Side-chain swaps in a minibinder against molybdopterin synthase

A loop tyrosine, offering both an aromatic face and a hydroxyl group, marks this site on the molybdopterin synthase catalytic subunit from Pseudomonadota. The site also includes two tryptophans on strands, several acidic side chains and stretches of exposed backbone.

Target sequence: MNQTRIRVGEASFSVAEAHQWLSENDADGAIVTFTGKVRNHNAGDSVATLTLEHYPSMTEKVLASIADEARGRWELQRIVIIHRVGSLVAGEQIVFVGVSSAHRNSAFAAAEYIMDILKTKAPFWKRETTPQGDRWLDAKESDQQAAERWSAPH

Starting binder, 92 residues long: SNYMTKEMRFQLLSAKDFLMRAQQVLQYHKDNPDLNKVPKSLLAKYKSRTEALAGYVDAFEKKPTNALVDKMVLVTDQLFALVLEMFKIVRQ

Backbone model:
């Protein structure tokens, strides 16, 4: 059964609930999940708030397209992508990607693919707020390189 | 890039990221005309600033200068302010 869930919003999410949904399919032999958290390593500042803005509806369509492309590459059953927006602080969960498949290799590859592409293509505007002011957070060259490795034919 | 400093490279990557995101927003509105709550004048301004940024990025990639860095930073700030206004309208 092919089923994709996309959720973008300010509310926190339950890893346990998302994993339970991924586990409901008896045909699946593998579940791979990734949880991303806000890290506290910005330029020595001790207090920072990360704010993510997004364009409602457009964001969900982009994430759904990434999931569809993953299904074109691997045999997958369930896919969940949850991404938070709004103001977040260090230690908070920000993103969850979960994939189930009959095949371990497919589940691992797809989860990594979705995260790599999400970090470069998902339309989030990120800014950091510190006591010194607001600043735009840059795209990282390492993120671009990770995404580019998936451009080769399979 | 002939004489691209670390700071210039940083600013170019930032501008290209903003440009890509702006183009996504413009394409979304083009593809979904029935869902368009954003006033035409605001979209036209956003499109105009996006085109200006594209021009500055292209010129900077051909010949990096501090003047072009300043122009990319200014237009990026303008685009950010515009897209935040657009977010508020779309959210309603």
């Amino acid at each position: 059964m092919n089923q994709t869930r996309i959720r973008v919003g300010e509310a926190s999410f339950s890893v346990a609930e998302a994993h339970q949904w991924l586990s409901e399919n008896d045909a699946d032999g593998a579940i791979v999940t990734f949880t991303g958290k806000v890290r506290n390593h910005n330029a020595g500042d001790s207090v920072a708030t990360l704010t993510l803005e997004h364009y409602p509806s457009m964001t969900e369509k982009v994430l759904a397209s990434i999931a569809d492309e993953a299904r074109g590459r691997w045999e997958l059953q369930r896919i969940v992508i949850i991404h938070r927006v709004g103001s977040l602080v260090a230690g908070e969960q920000i993103v969850f990607v979960g994939v189930s498949s009959a095949h371990r290799n497919s589940a691992f590859a797809a989860a990594e693919y979705i995260m790599d592409i999400l970090k470069t293509k998902a339309p989030f505007w990120k800014r950091e707020t510190t006591p010194q002011g607001d600043r735009w957070l840059d795209a990282k060259e390492s993120d671009q390189q990770a995404a580019e490795r998936w451009s080769a034919p399979h | 890039s002939n004489y691209m400093t670390k700071e210039m490279r940083f600013q170019l990557l930032s501008a290209k990221d903003f440009l890509m995101r702006a183009q996504q927003v413009l394409q979304y509105h083009k593809d979904n005309p029935d869902l368009n709550k954003v006033p035409k004048s605001l979209l036209a301004k956003y499109k105009s600033r996006t085109e200006a940024l594209a021009g500055y990025v292209d010129a900077f990639e051909k010949k990096p200068t501090n003047a072009l860095v300043d122009k990319m930073v200014l237009v990026t700030d303008q685009l950010f302010a515009l897209v935040l206004e657009m977010f508020k309208i779309v959210r309603q």

All structures and outcomes here are predictions, with no measured affinities behind them.

The binder met the target with helices 1 and 3, both of which touched that tyrosine, Y55. Each variant made one swap in the reference, meaning the best design up to that point, and was compared with it.

H29F, in helix 1, weakened the modelled interaction. The histidine had rested against target Y55 and hydrogen-bonded to it. Phenylalanine cannot form that bond, a plausible cause, although the variant could not be placed reliably enough to read its contacts.

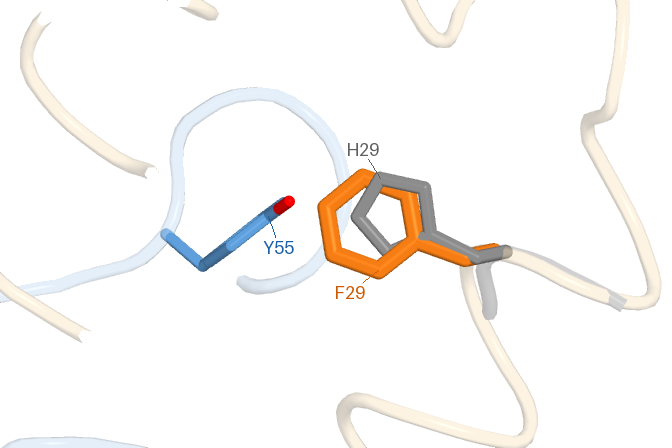
H29F laid onto the reference pose near target Y55, with the old side chain gray, the new one orange and the target residue blue. Here and below, any dashes link polar atoms that lie close in one sampled model; the text follows the consensus of the predictions, so the two can differ.

With F87Y, in helix 3, the modelled interaction became far weaker. The phenylalanine had nestled against target E53, H54, Y55 and W125. The variant's pose was uncertain, but since tyrosine adds only a hydroxyl, this spot may lack room for it or a partner to bond with it.

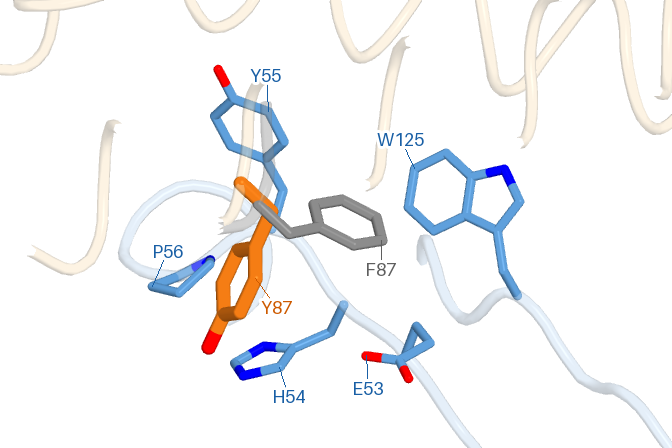
F87Y laid onto the reference pose, with target E53, H54, Y55, P56 and W125.

F80R, also in helix 3, strengthened the modelled interaction and gave a new reference. Phenylalanine had touched target R127 and W136, whereas arginine kept only W136. Binder L84 also reached W136, while binder R21 lost its hydrogen bond to the target's F124 backbone. Arginine may suit this spot because it can lie along a tryptophan with its charged tip in water.

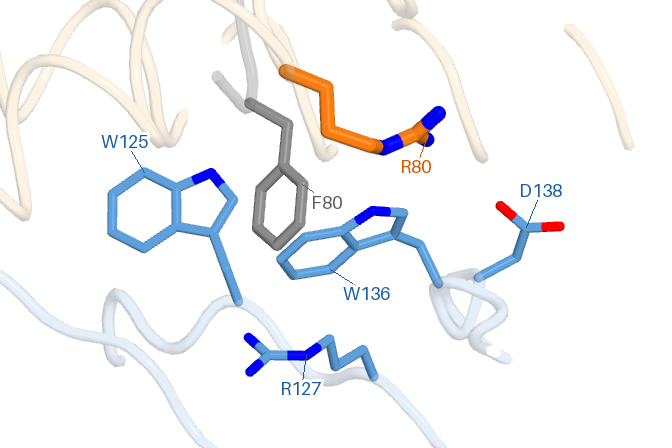
F80R with target W125, R127, W136 and D138.

The modelled interaction got weaker with R91W, at the end of helix 3. A salt bridge to target E53 gave way to contact with H54 and P56 and a hydrogen bond to the H54 backbone. The charge pair was apparently worth more than what the large ring supplied.

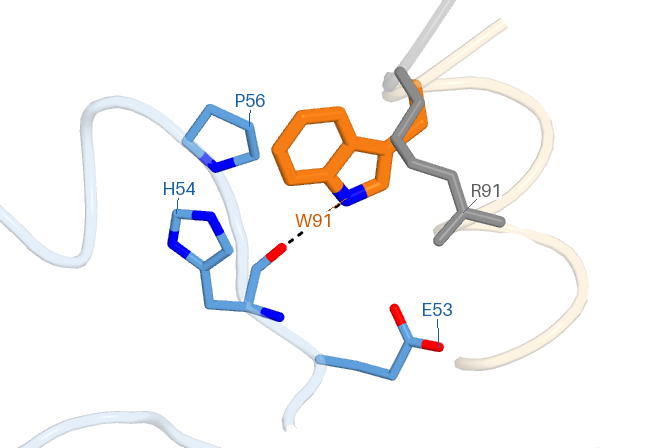
R91W with target E53, H54 and P56.

H29M left the modelled interaction weaker. Methionine still leaned on target Y55 but made no hydrogen bond to it, and new bonds from binder R21 to the target backbone at T120 and F124 did not compensate. Together with H29F, this suggests that position 29 needs a polar group as well as bulk.

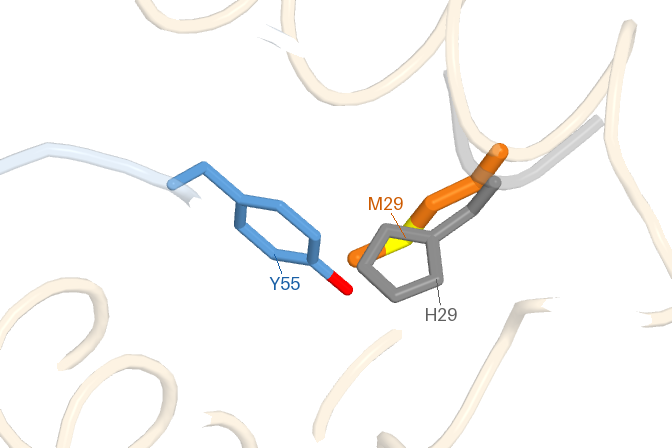
H29M beside target Y55.

After L13F, in helix 1, the modelled interaction was about the same, so leucine stayed. It already lay against target K140, E141 and Q144. The ring added A139, and binder R21 bonded to the target's T120 backbone, but such a polar patch probably offers little reward for a larger hydrophobic group.

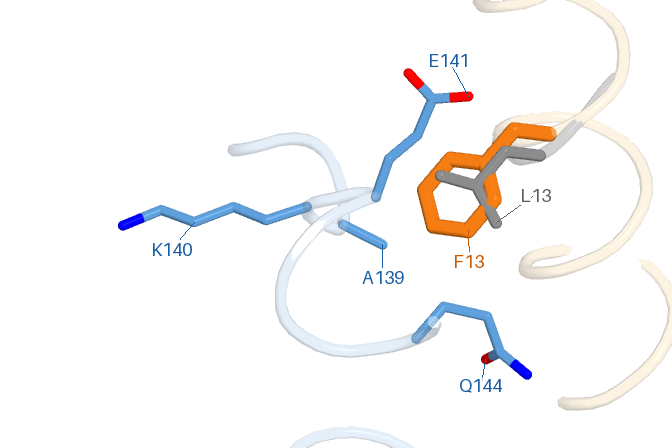
L13F with target A139, K140, E141 and Q144.

M20D, in helix 1, made little difference to the modelled interaction and was not kept. Methionine had rested on target K121, while aspartate only grazed T120 and formed no salt bridge with the lysine. Binder R21 gained a bond to the target's T120 backbone and contact with P123, perhaps offsetting the loss.

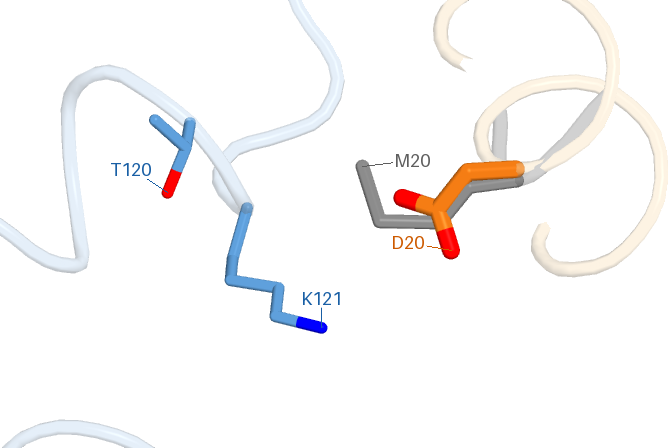
M20D with target T120 and K121.

The modelled interaction held roughly steady with L84F, in helix 3, and the reference stood. Both side chains lay against target W136, so the aromatic ring found no partner beyond the one leucine already had.

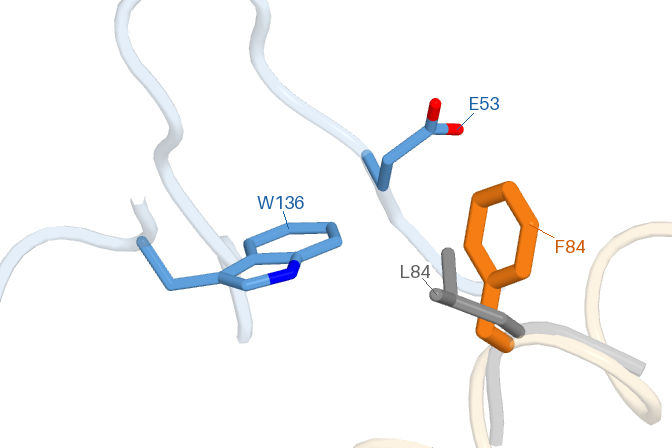
L84F with target E53 and W136.

Y46F, in helix 2, made the modelled interaction weaker. Tyrosine had only brushed target W125, and phenylalanine made no consistent target contact, though binder R21 gained a bond to the target's T120 backbone. These contacts do not explain the result well; the hydroxyl may have supported the binder's own structure.

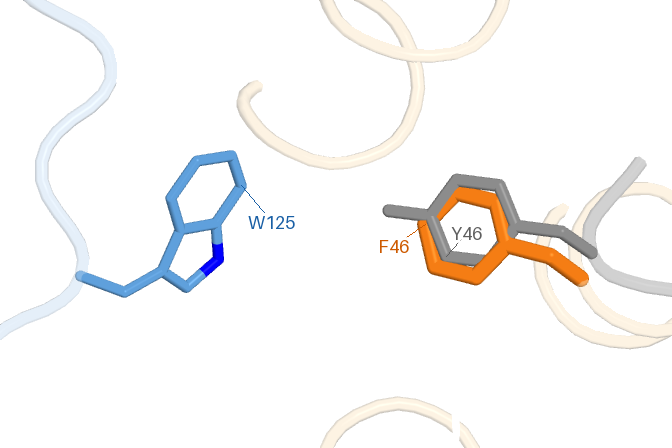
Y46F near target W125.

With F10Q, early in helix 1, the modelled interaction grew stronger, and the swap joined F80R in the reference. Phenylalanine had sat against the acidic target residue D138. Glutamine instead hydrogen-bonded to the target backbone at A139, and binder R21 did so at T120. An amide likely suits this polar loop better than a ring that offers no hydrogen bond.

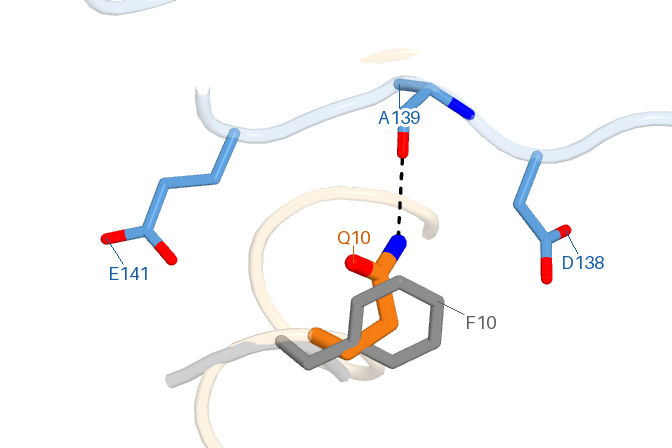
F10Q with target D138, A139 and E141.

R21K, in the middle of helix 1, strengthened the modelled interaction and was carried forward. Arginine had bonded to the target backbone at T120 and A122. Lysine bonded to the F124 backbone instead, kept the contact with W125 and added P123, which binder Q24 now touched too. Its smaller charged tip may have let the helix settle more snugly against the loop.

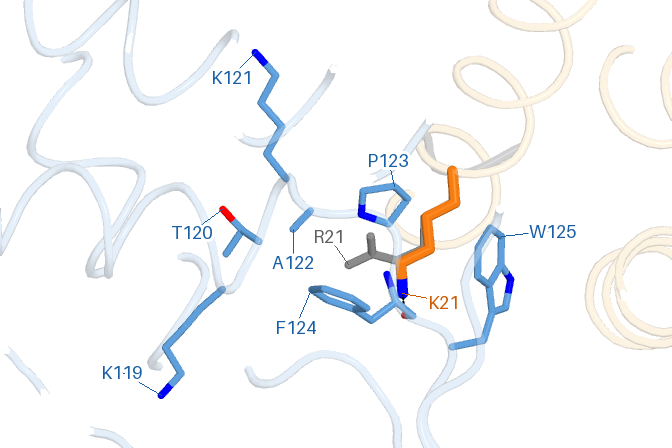
R21K with the target stretch from K119 to W125.

The modelled interaction weakened with Y28G, in helix 1. Tyrosine had covered target Y55, S57 and M58, whereas glycine scarcely reached M58. Binder L35 and V83 picked up contact with Y55, but binder Q24 lost target P123. Removing the ring probably left a gap, and glycine also tends to destabilize helices.

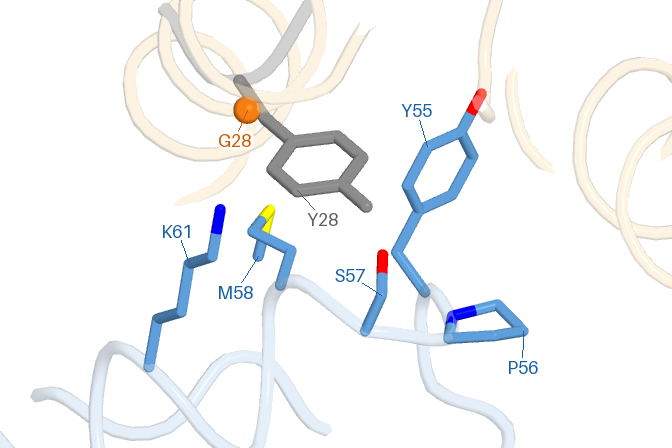
Y28G with target Y55, P56, S57, M58 and K61.

L84M left the modelled interaction essentially unchanged and was set aside. Methionine kept leucine's contact with target W136 and also reached E53. With leucine, phenylalanine and methionine faring alike, this position seemed tolerant of different hydrophobic shapes.

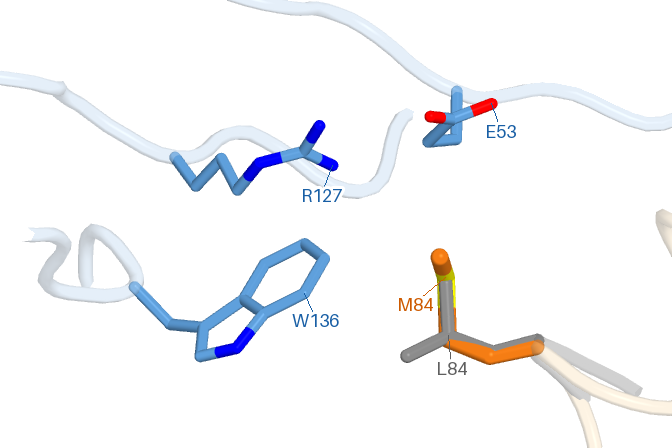
L84M with target E53, R127 and W136.

K21F made the modelled interaction much weaker. The ring touched target M58, P123 and W125 but lost lysine's bond to the F124 backbone. Elsewhere, binder Q24, V25 and F87 lost target P123, W125 and Y55 respectively, with F87 gaining P56. A rigid nonpolar ring seems to have left the backbone without a partner while disturbing the surrounding fit.

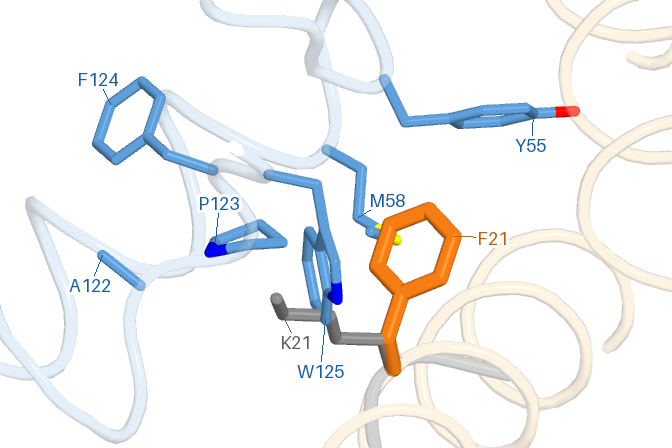
K21F with target Y55, M58 and A122 to W125.

F87I produced a stronger modelled interaction and entered the reference. Isoleucine kept target H54, Y55 and W125 but gave up E53. Binder V83 gained target Y55 and binder L84 gained E53, while binder F18 and V25 lost W125. Given the result with tyrosine, a compact nonpolar side chain probably lets helix 3 seat better.

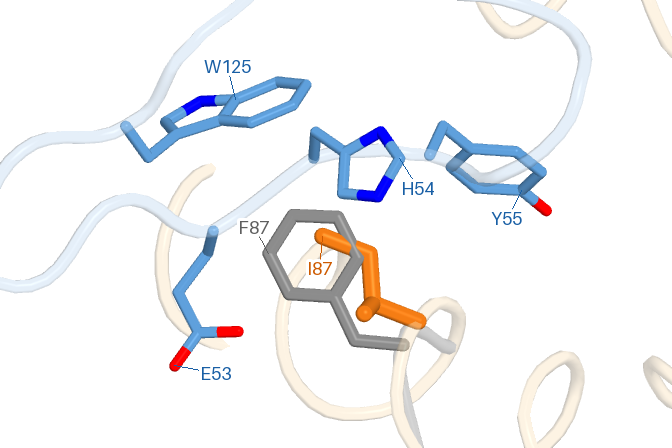
F87I with target E53, H54, Y55 and W125.

With M20N, the modelled interaction stayed about level, and methionine was retained. Asparagine gave up the contact with target K121 and found no lasting replacement. As with aspartate, the result implies that this side chain contributed little.

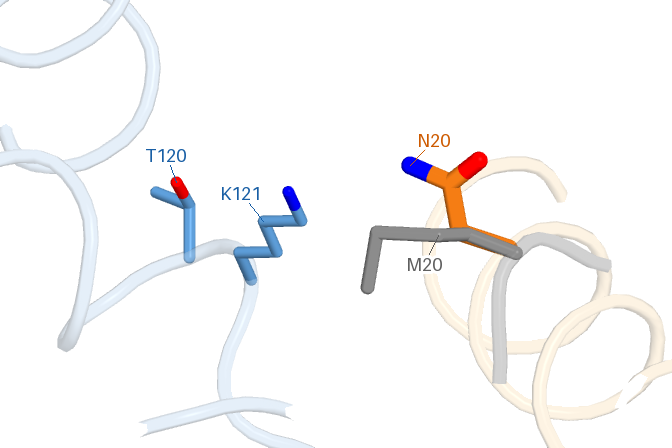
M20N with target T120 and K121.

The best design overall combined F10Q, R21K, F80R and F87I. Its modelled interaction was far stronger than that of the starting binder, and its interface was predicted with confidence.

Final sequence: SNYMTKEMRQQLLSAKDFLMKAQQVLQYHKDNPDLNKVPKSLLAKYKSRTEALAGYVDAFEKKPTNALVDKMVLVTDQLRALVLEMIKIVRQ

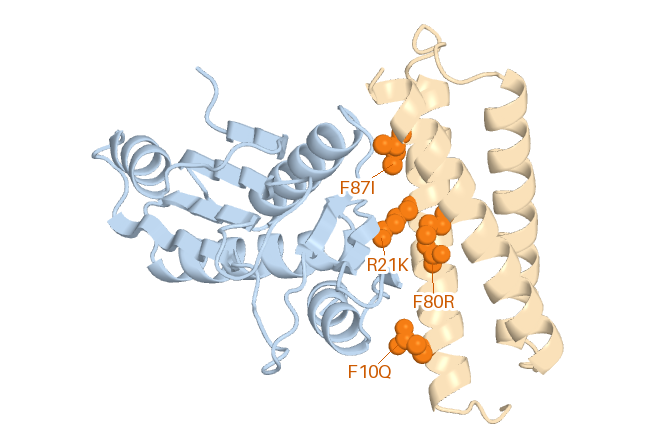
The final complex, with the target pale blue, the binder pale orange and the side chains changed by F10Q, R21K, F80R and F87I as orange spheres.

The predictions favor a binder that surrounds target Y55, with a broad ring such as tyrosine at binder position 28, a hydrogen-bonding histidine at 29 and a compact hydrophobic residue at 87. Where the target exposes backbone, they favor polar partners: glutamine at 10 for A139 and lysine at 21 for F124. They also favor arginine at 80 against target W136, arginine at 91 paired with target E53 and, for less clear reasons, tyrosine at 46. Binder positions 13, 20 and 84 tolerated the alternatives tried. The predictions argue against phenylalanine at 10, 21 or 80, tyrosine at 87 and glycine at 28, and against trading the hydrogen bond at 29 or the salt bridge at 91 for hydrophobic bulk.